# Side-chain substitutions in a nanobody against a bacterial nucleotidyltransferase family protein

Target sequence: MNPDFIKILEILTNHNVKFFVTGGVSAVIQGAPITTFDLDIVHERSEKNLYNLFDALREIGAFYRTRTDIKIFPELSALGGAGHHLLMTKFGPLNVLGSIGNRREFKDFDSETEPIQLEAYSIKVHTLRSLIQVKEEIGAEKDKAVLPILRRTLEESKK

Starting nanobody: QWQLVESGGGLVQAGGSLRLSCTASGFTFSKFMFGWYRQTAGNEREWVAFISSAGFTFYADSVKGRFTISRDNAKNTVYLQMNSLKPEDTAVYYCAAFDDGIGGAEIYWGQGTPVTVSS

Computed backbone of the complex, before any changes:
């Protein structure tokens, strides 16, 4: 499997990082027939969790993939903000998101995520209904093709 | 408005080399991440390599050390240099473009260029 998103999730869980999976991987876990490029997570921004996340990101060799041809590792202070961290790791592209949609953060998705068992780990996953809602709120051009697929997947899951 | 056009595929002997090209138009090329995928008959598309907007590269284990992805922002072109080719590398090779911003579920695909590696 390339990239190896399961390995990233395993390491995050072993470091006791509080997060949920969103984006394409969350849709695939819920049955969407799409190809996805990167792993998207929304992390909790408490001080304890930021230290745990920082240690996990160091273990997987994370660095920013968009801002320079010199590897820059994420700083602890930057991880505490609402910003988006577009990283490359030993196991593939990883996006670490302090917020999504209209500035909603980890704590705002308590009723919009569900635990899913992946191998030996329980991972919080963004529900397909909430993912669709967030993509509709953003209205990004890149989501035009995927939204109909996600809506169809959601309807099929109700059967 | 966007377009990805692959070229450089063909027939080559095992142990040989090919260089694939992918020319992009209708994108702000420097903002995009690009990749190469390949597909054999009856199988899913397999990831081969990525190159970020900043030029960082990442490779599938099966091609590491043999293949090199590169980009030329001035020519809006992505390359895949394939060396030490094996019969197992026989596939249709697809260029893929990704907005290297917030994680996208959408991949922009080229039409593919066939590569055949004979023993």
């Amino acid at each position: 499997m390339n990239p190896d998103f399961i390995k990233i999730l395993e390491i995050l869980t072993n470091h006791n990082v509080k997060f949920f999976v969103t984006g394409g991987v969350s849709a695939v876990i819920q049955g969407a027939p799409i190809t996805t490029f990167d792993l998207d997570i929304v992390h909790e921004r408490s001080e304890k969790n930021l230290y745990n996340l920082f240690d996990a990101l160091r273990e997987i060799g994370a660095f920013y993939r968009t801002r320079t041809d010199i590897k820059i590792f994420p700083e602890l202070s930057a991880l505490g903000g609402a910003g988006h961290h577009l990283l490359m790791t030993k196991f593939g592209p990883l996006n670490v998101l302090g917020s999504i949609g209209n500035r909603r953060e980890f704590k705002d998705f308590d009723s919009e995520t569900e635990p899913i068992q992946l191998e030996a780990y329980s991972i919080k996953v963004h529900t397909l209904r909430s993912l669709i809602q967030v993509k509709e709120e953003i209205g990004a051009e890149k989501d035009k093709a995927v939204l109909p697929i996600l809506r169809r997947t959601l309807e099929e899951s109700k059967k | 408005q966007w377009q990805l056009v692959e070229s450089g595929g063909g027939l080559v002997q095992a142990g040989g080399s090919l260089r694939l090209s992918c020319t992009a138009s209708g994108f702000t090329f420097s903002k995009f991440m690009f990749g190469w995928y390949r597909q054999t008959a009856g199988n899913e598309r397999e990831w081969v390599a990525f190159i970020s907007s900043a030029g960082f590269t990442f490779y599938a284990d099966s091609v590491k050390g043999r293949f090199t992805i590169s980009r030329d922002n001035a020519k809006n072109t992505v390359y895949l240099q394939m060396n030490s080719l094996k019969p197992e590398d026989t596939a249709v090779y697809y260029c893929a473009a990704f907005d290297d911003g917030i994680g996208g579920a959408e991949i922009y695909w080229g039409q593919g260029t066939p590569v055949t590696v004979s023993s």

The site centred on target loop residues T35 to D38, where F37 met binder M33, F50 and F98. The nanobody's CDR2 lay along target F63 to K71 and M88 to P93, while CDR3 reached target R65, strand residue H84 and the helix bearing K142 and A145. Numbering is sequential along each chain.

All structures, and whether a change strengthened, weakened or preserved binding, were computed rather than measured. Each design was made from, and compared with, the best so far, called the parent.

## G101S and A105V

With G101S and A105V, the complex was predicted to form less readily. In CDR3, G101 had grazed target R65, L86 and N95, and A105 had no steady partner. The variant could not be placed reliably. Larger side chains may have disturbed the loop, but neither substitution was tested alone.

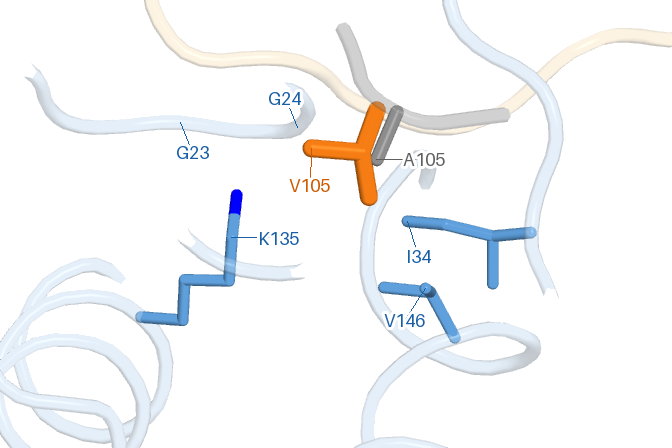
A105V, with the old side chain in gray, the new in orange, and target G23, G24, I34, K135 and V146 in blue. In every panel, a dashed line is a polar contact in that particular model; the description keeps to bonds found in a majority of the models.

## G104D

For G104D, predicted binding went up, and this design became the parent. The CDR3 glycine had only brushed target D38. Aspartate rested against target G23, hydrogen-bonded to the G24 backbone and formed a salt bridge with K135, while its own backbone bonded to K142. These gains apparently outweighed the proximity of the target's acidic D40 and D143.

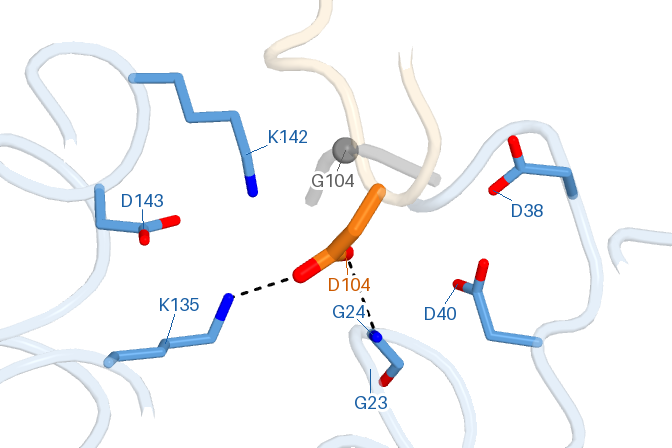
G104D among target G23, G24, D40, K135, K142 and D143.

## F56E

Modelled affinity after F56E fell sharply relative to the parent. The CDR2 phenylalanine had lain against target F63, R65, D69, I70 and K71, and no dependable pose emerged with glutamate. A carboxylate probably suited this partly hydrophobic surface poorly, particularly near D69.

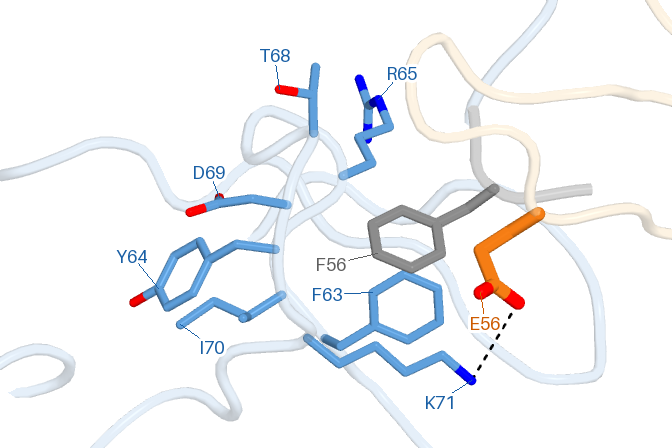
F56E beside target F63, R65, D69, I70 and K71.

## F58L and F98K

In predicted binding, the F58L and F98K variant was improved, and both substitutions were carried forward. In CDR2, leucine retained target M88 and K90 but gave up F91 and G92. In CDR3, lysine kept the contact with target F37 and added a salt bridge to D38. Its hydrocarbon stem and charged tip plausibly suited that aromatic and acidic pair, although the gain could not be assigned to either substitution.

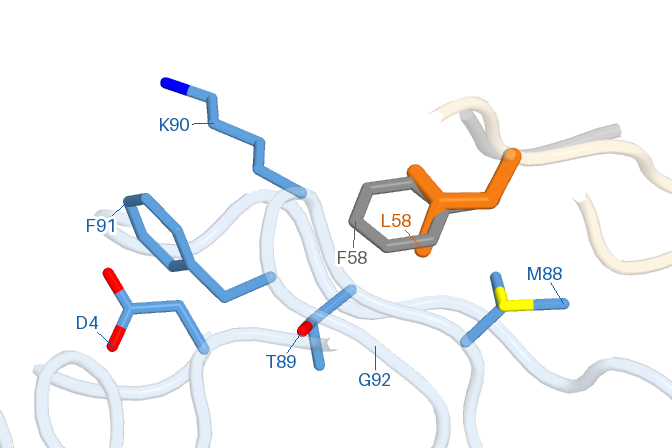
F58L beside target M88, K90, F91 and G92.

## S53H

A binder carrying S53H was expected to associate far less readily. The CDR2 serine had skimmed target R65 and T66. Histidine settled against T66, while binder W47 and F50 lost target P3. The larger ring may have shifted the nanobody, though these modest changes hardly explained so large a loss.

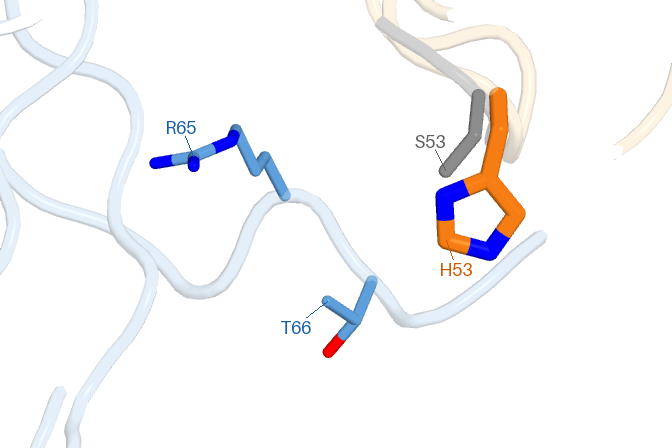
S53H next to target R65 and T66.

## M33L and F56E

The computed call for M33L with F56E was weaker binding. In CDR1, leucine held target F37 but lost P93. Glutamate at 56 kept only target F63 from the phenylalanine's broad footprint. Given its earlier result, F56E was the likelier cause; the milder loss could not be credited to M33L, since the parent had also changed.

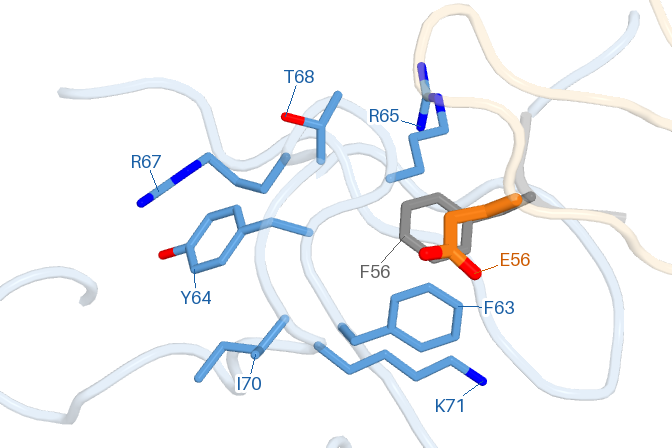
F56E with target F63, R65, T68, I70 and K71.

## L58I and I107A

Following L58I and I107A, predicted affinity stayed near that of the parent, which was retained. Isoleucine at 58 kept target M88 and K90 and added G92. Alanine at 107, in CDR3, lost target T35 and T36 but still touched F37, suggesting that a full-sized side chain was dispensable there, unless the substitutions offset each other.

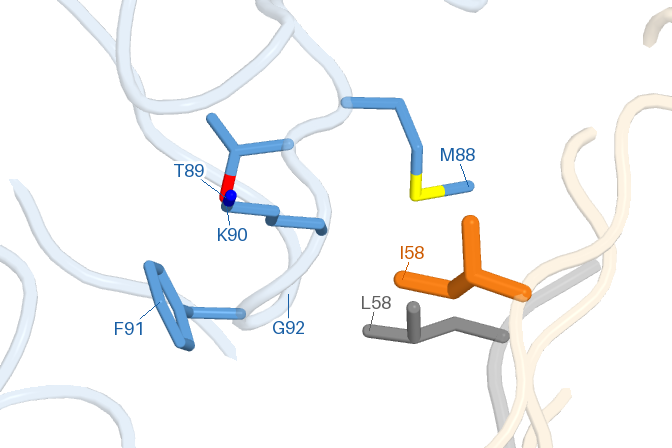
L58I beside target M88, K90 and G92.

## F56N

The F56N variant was essentially unchanged in modelled binding and was not kept. Asparagine gave up much of the ring's contact area, but stayed against target F63 and hydrogen-bonded to the R65 backbone. That bond may have compensated: a neutral amide can donate a hydrogen bond, which charged glutamate cannot.

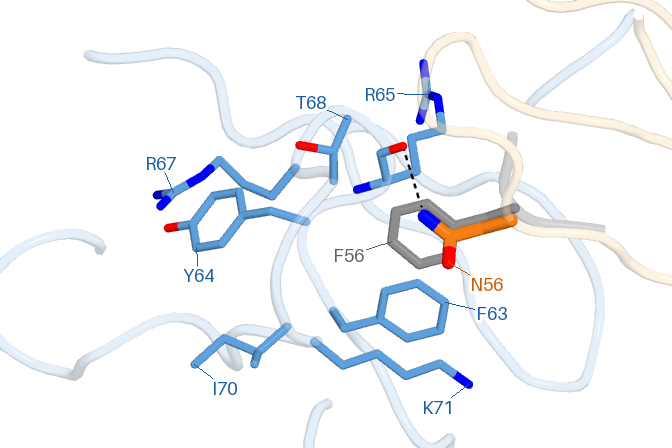
F56N near target F63, R65, I70 and K71.

## I107V

With I107V, the complex was predicted to form about as readily, and the parent stood. Valine, also branched but one carbon smaller, still reached target T35, T36 and F37. Binder W47 and F50 lost their contacts near the target's N-terminus at no evident cost.

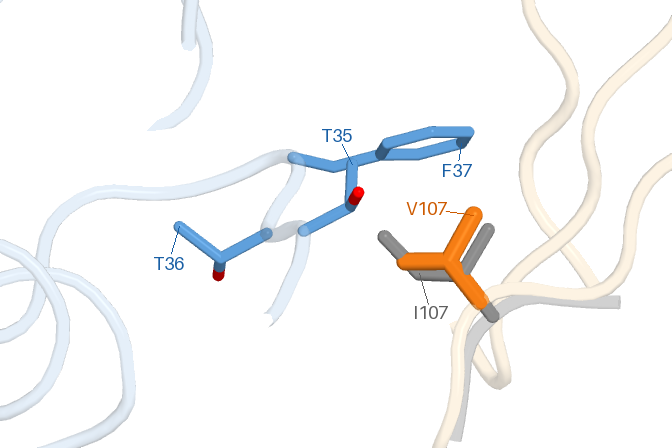
I107V against target T35, T36 and F37.

## G103P

For G103P, computed binding rose greatly, making this the new parent. Glycine had made only glancing contact with target K142 and D143, whereas proline sat against H84, L86 and L97 on the target's strands. Binder Y37 also gained target T35, and binder E106 gained D143, although binder I102 lost H84 and K142. Proline probably both covered a largely hydrophobic patch and stiffened CDR3 in a favorable shape.

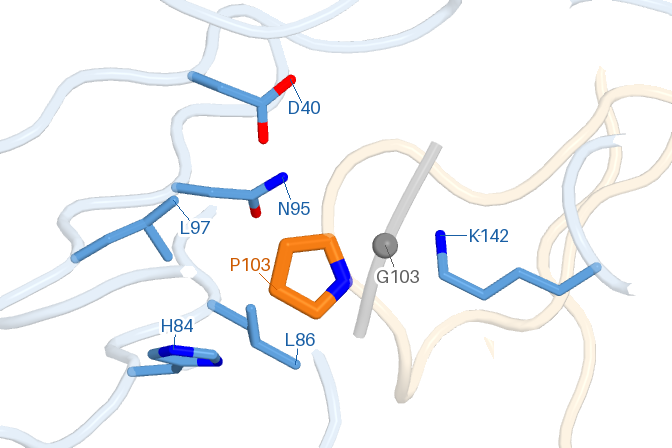
G103P with target H84, L86, L97 and K142.

## D100Y

Predicted affinity dropped steeply after D100Y. The CDR3 aspartate had touched target R65 and T66 and formed a salt bridge with R65; the tyrosine variant had no convincing placement. Losing the charge pair, adding a bulky ring, or both could have been responsible.

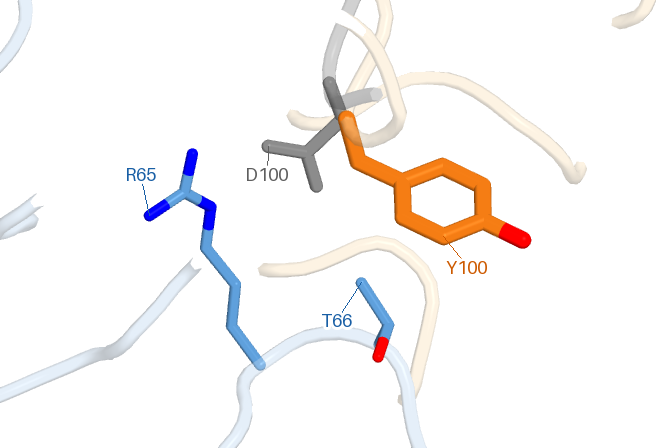
D100Y beside target R65 and T66.

## I107W

The I107W variant was severely impaired in modelled binding. Tryptophan kept target T36 and F37 and added a hydrogen bond to D38, but binder M33 and K98 lost F37, and binder Y37 lost T35. Since smaller residues had been tolerated, the indole probably crowded its neighbors off the central loop.

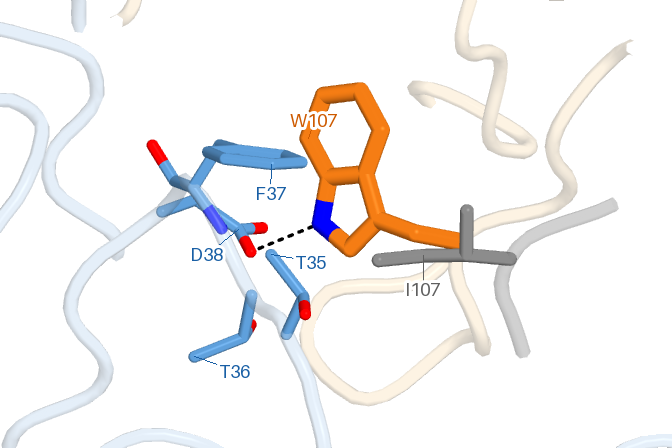
I107W with target T35, T36, F37 and D38.

## P103D

With P103D, the complex was expected to form less readily. Aspartate hydrogen-bonded to target H84 and touched N95 and L97, but lost L86 and brought its charge close to D40. Binder E106 also lost its bonds to the backbone of target K144 and A145. The new polar contacts seemingly could not replace proline's nonpolar surface and rigidity.

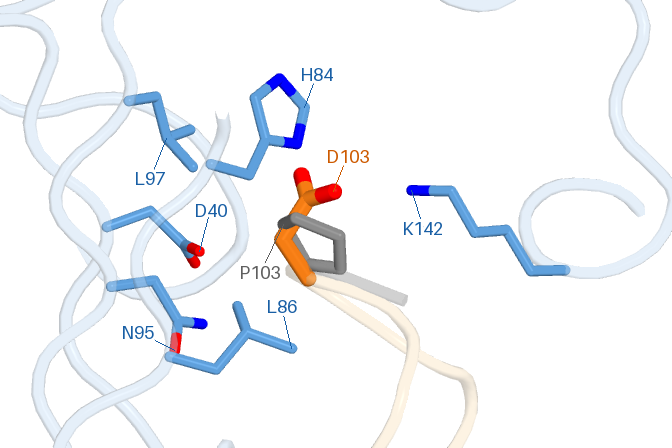
P103D among target D40, H84, L86, N95 and L97.

## F50R

The prediction for F50R was that binding went down. Arginine preserved this CDR2 position's contacts with target F37 and P93 and added a hydrogen bond to the F37 backbone, while binder W47 lost target N2. The contacts alone gave no clear explanation; partly burying a charge between nonpolar residues may have been costly.

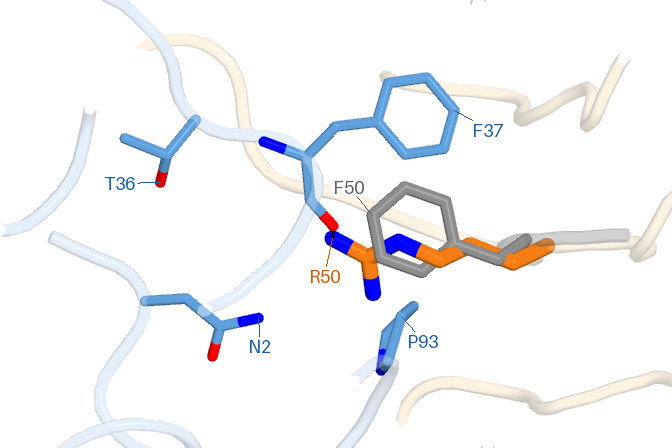
F50R near target N2, T36, F37 and P93.

## F56G

Computed affinity decreased with F56G. Glycine abandoned the target's F63 to K71 loop and only grazed M88, and binder E106 lost its hydrogen bonds to the target helix. Unlike asparagine, glycine presumably offered nothing in exchange for the ring.

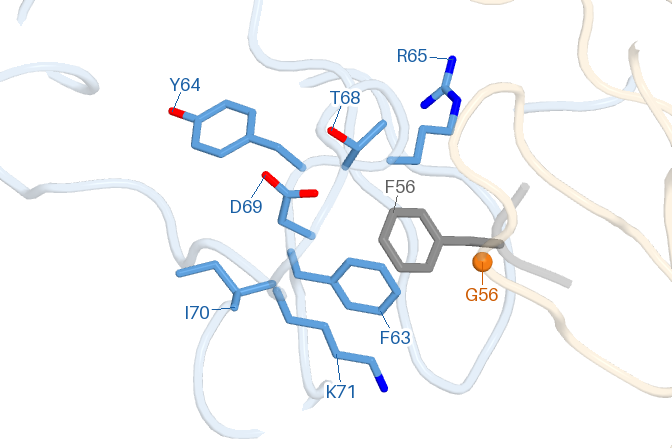
F56G beside target F63, R65, D69, I70 and K71.

## S53F and L58I

In predicted binding, the S53F and L58I variant was strongly impaired. Phenylalanine at 53 pressed against target T66 and T68, while binder A54 moved from T66 to T68 and binder F56 lost D69 and I70. Isoleucine at 58 traded target M88 for F91. Bulk at 53 was the likelier cause, since S53H had also fared badly and L58I had been tolerated in another pairing.

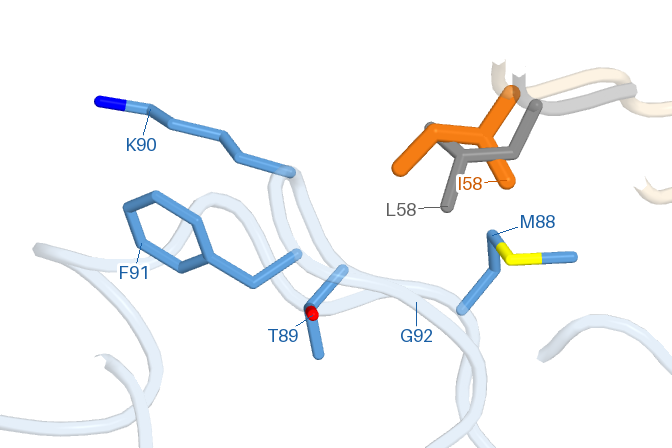
L58I with target M88, K90, F91 and G92.

## F34Y

With F34Y, the complex was predicted to form about as readily, so the parent was kept. Either ring at this CDR1 position made only marginal contact with target F37, and the added hydroxyl found no partner on the target.

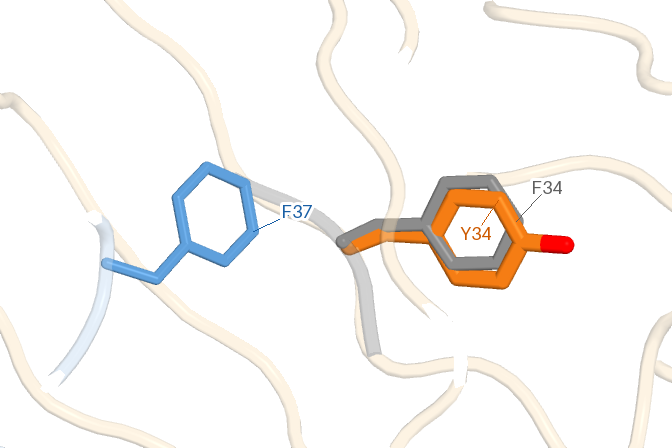
F34Y near target F37.

## The best design and what the target favored

The best design combined F58L, F98K, G103P and G104D, and was predicted to bind far better than the start.

Final nanobody: QWQLVESGGGLVQAGGSLRLSCTASGFTFSKFMFGWYRQTAGNEREWVAFISSAGFTLYADSVKGRFTISRDNAKNTVYLQMNSLKPEDTAVYYCAAKDDGIPDAEIYWGQGTPVTVSS

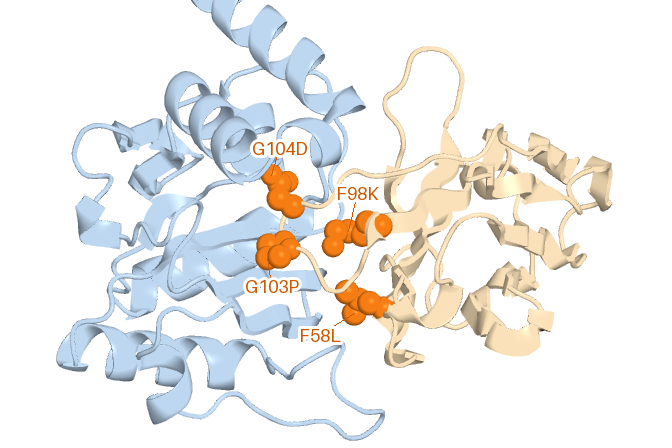
The final complex, with the target pale blue, the binder pale orange and side chains that differ from the start as orange spheres.

The predictions favored a CDR3 with proline at 103 over target H84, L86 and L97, aspartate at 104 facing K135 and the G24 backbone, and aspartate at 100 paired with R65. Binder E106 bonded to the target helix backbone, though it was never varied. Lysine at 98, spanning target F37 and D38, was favored together with leucine at 58 near M88. Target F37 was also surrounded by the binder's largely nonpolar M33, Y37, F50 and I107, with valine an acceptable alternative at 107. Position 56 suited phenylalanine for broad contact or asparagine for a backbone hydrogen bond, and 53 was best left as serine.

The predictions disfavored rings at 53, tyrosine at 100, tryptophan at 107, glycine or glutamate at 56, arginine at 50 and aspartate at 103. An extra hydrogen bond did not appear to pay for crowding neighbors or placing a charge against a nonpolar surface.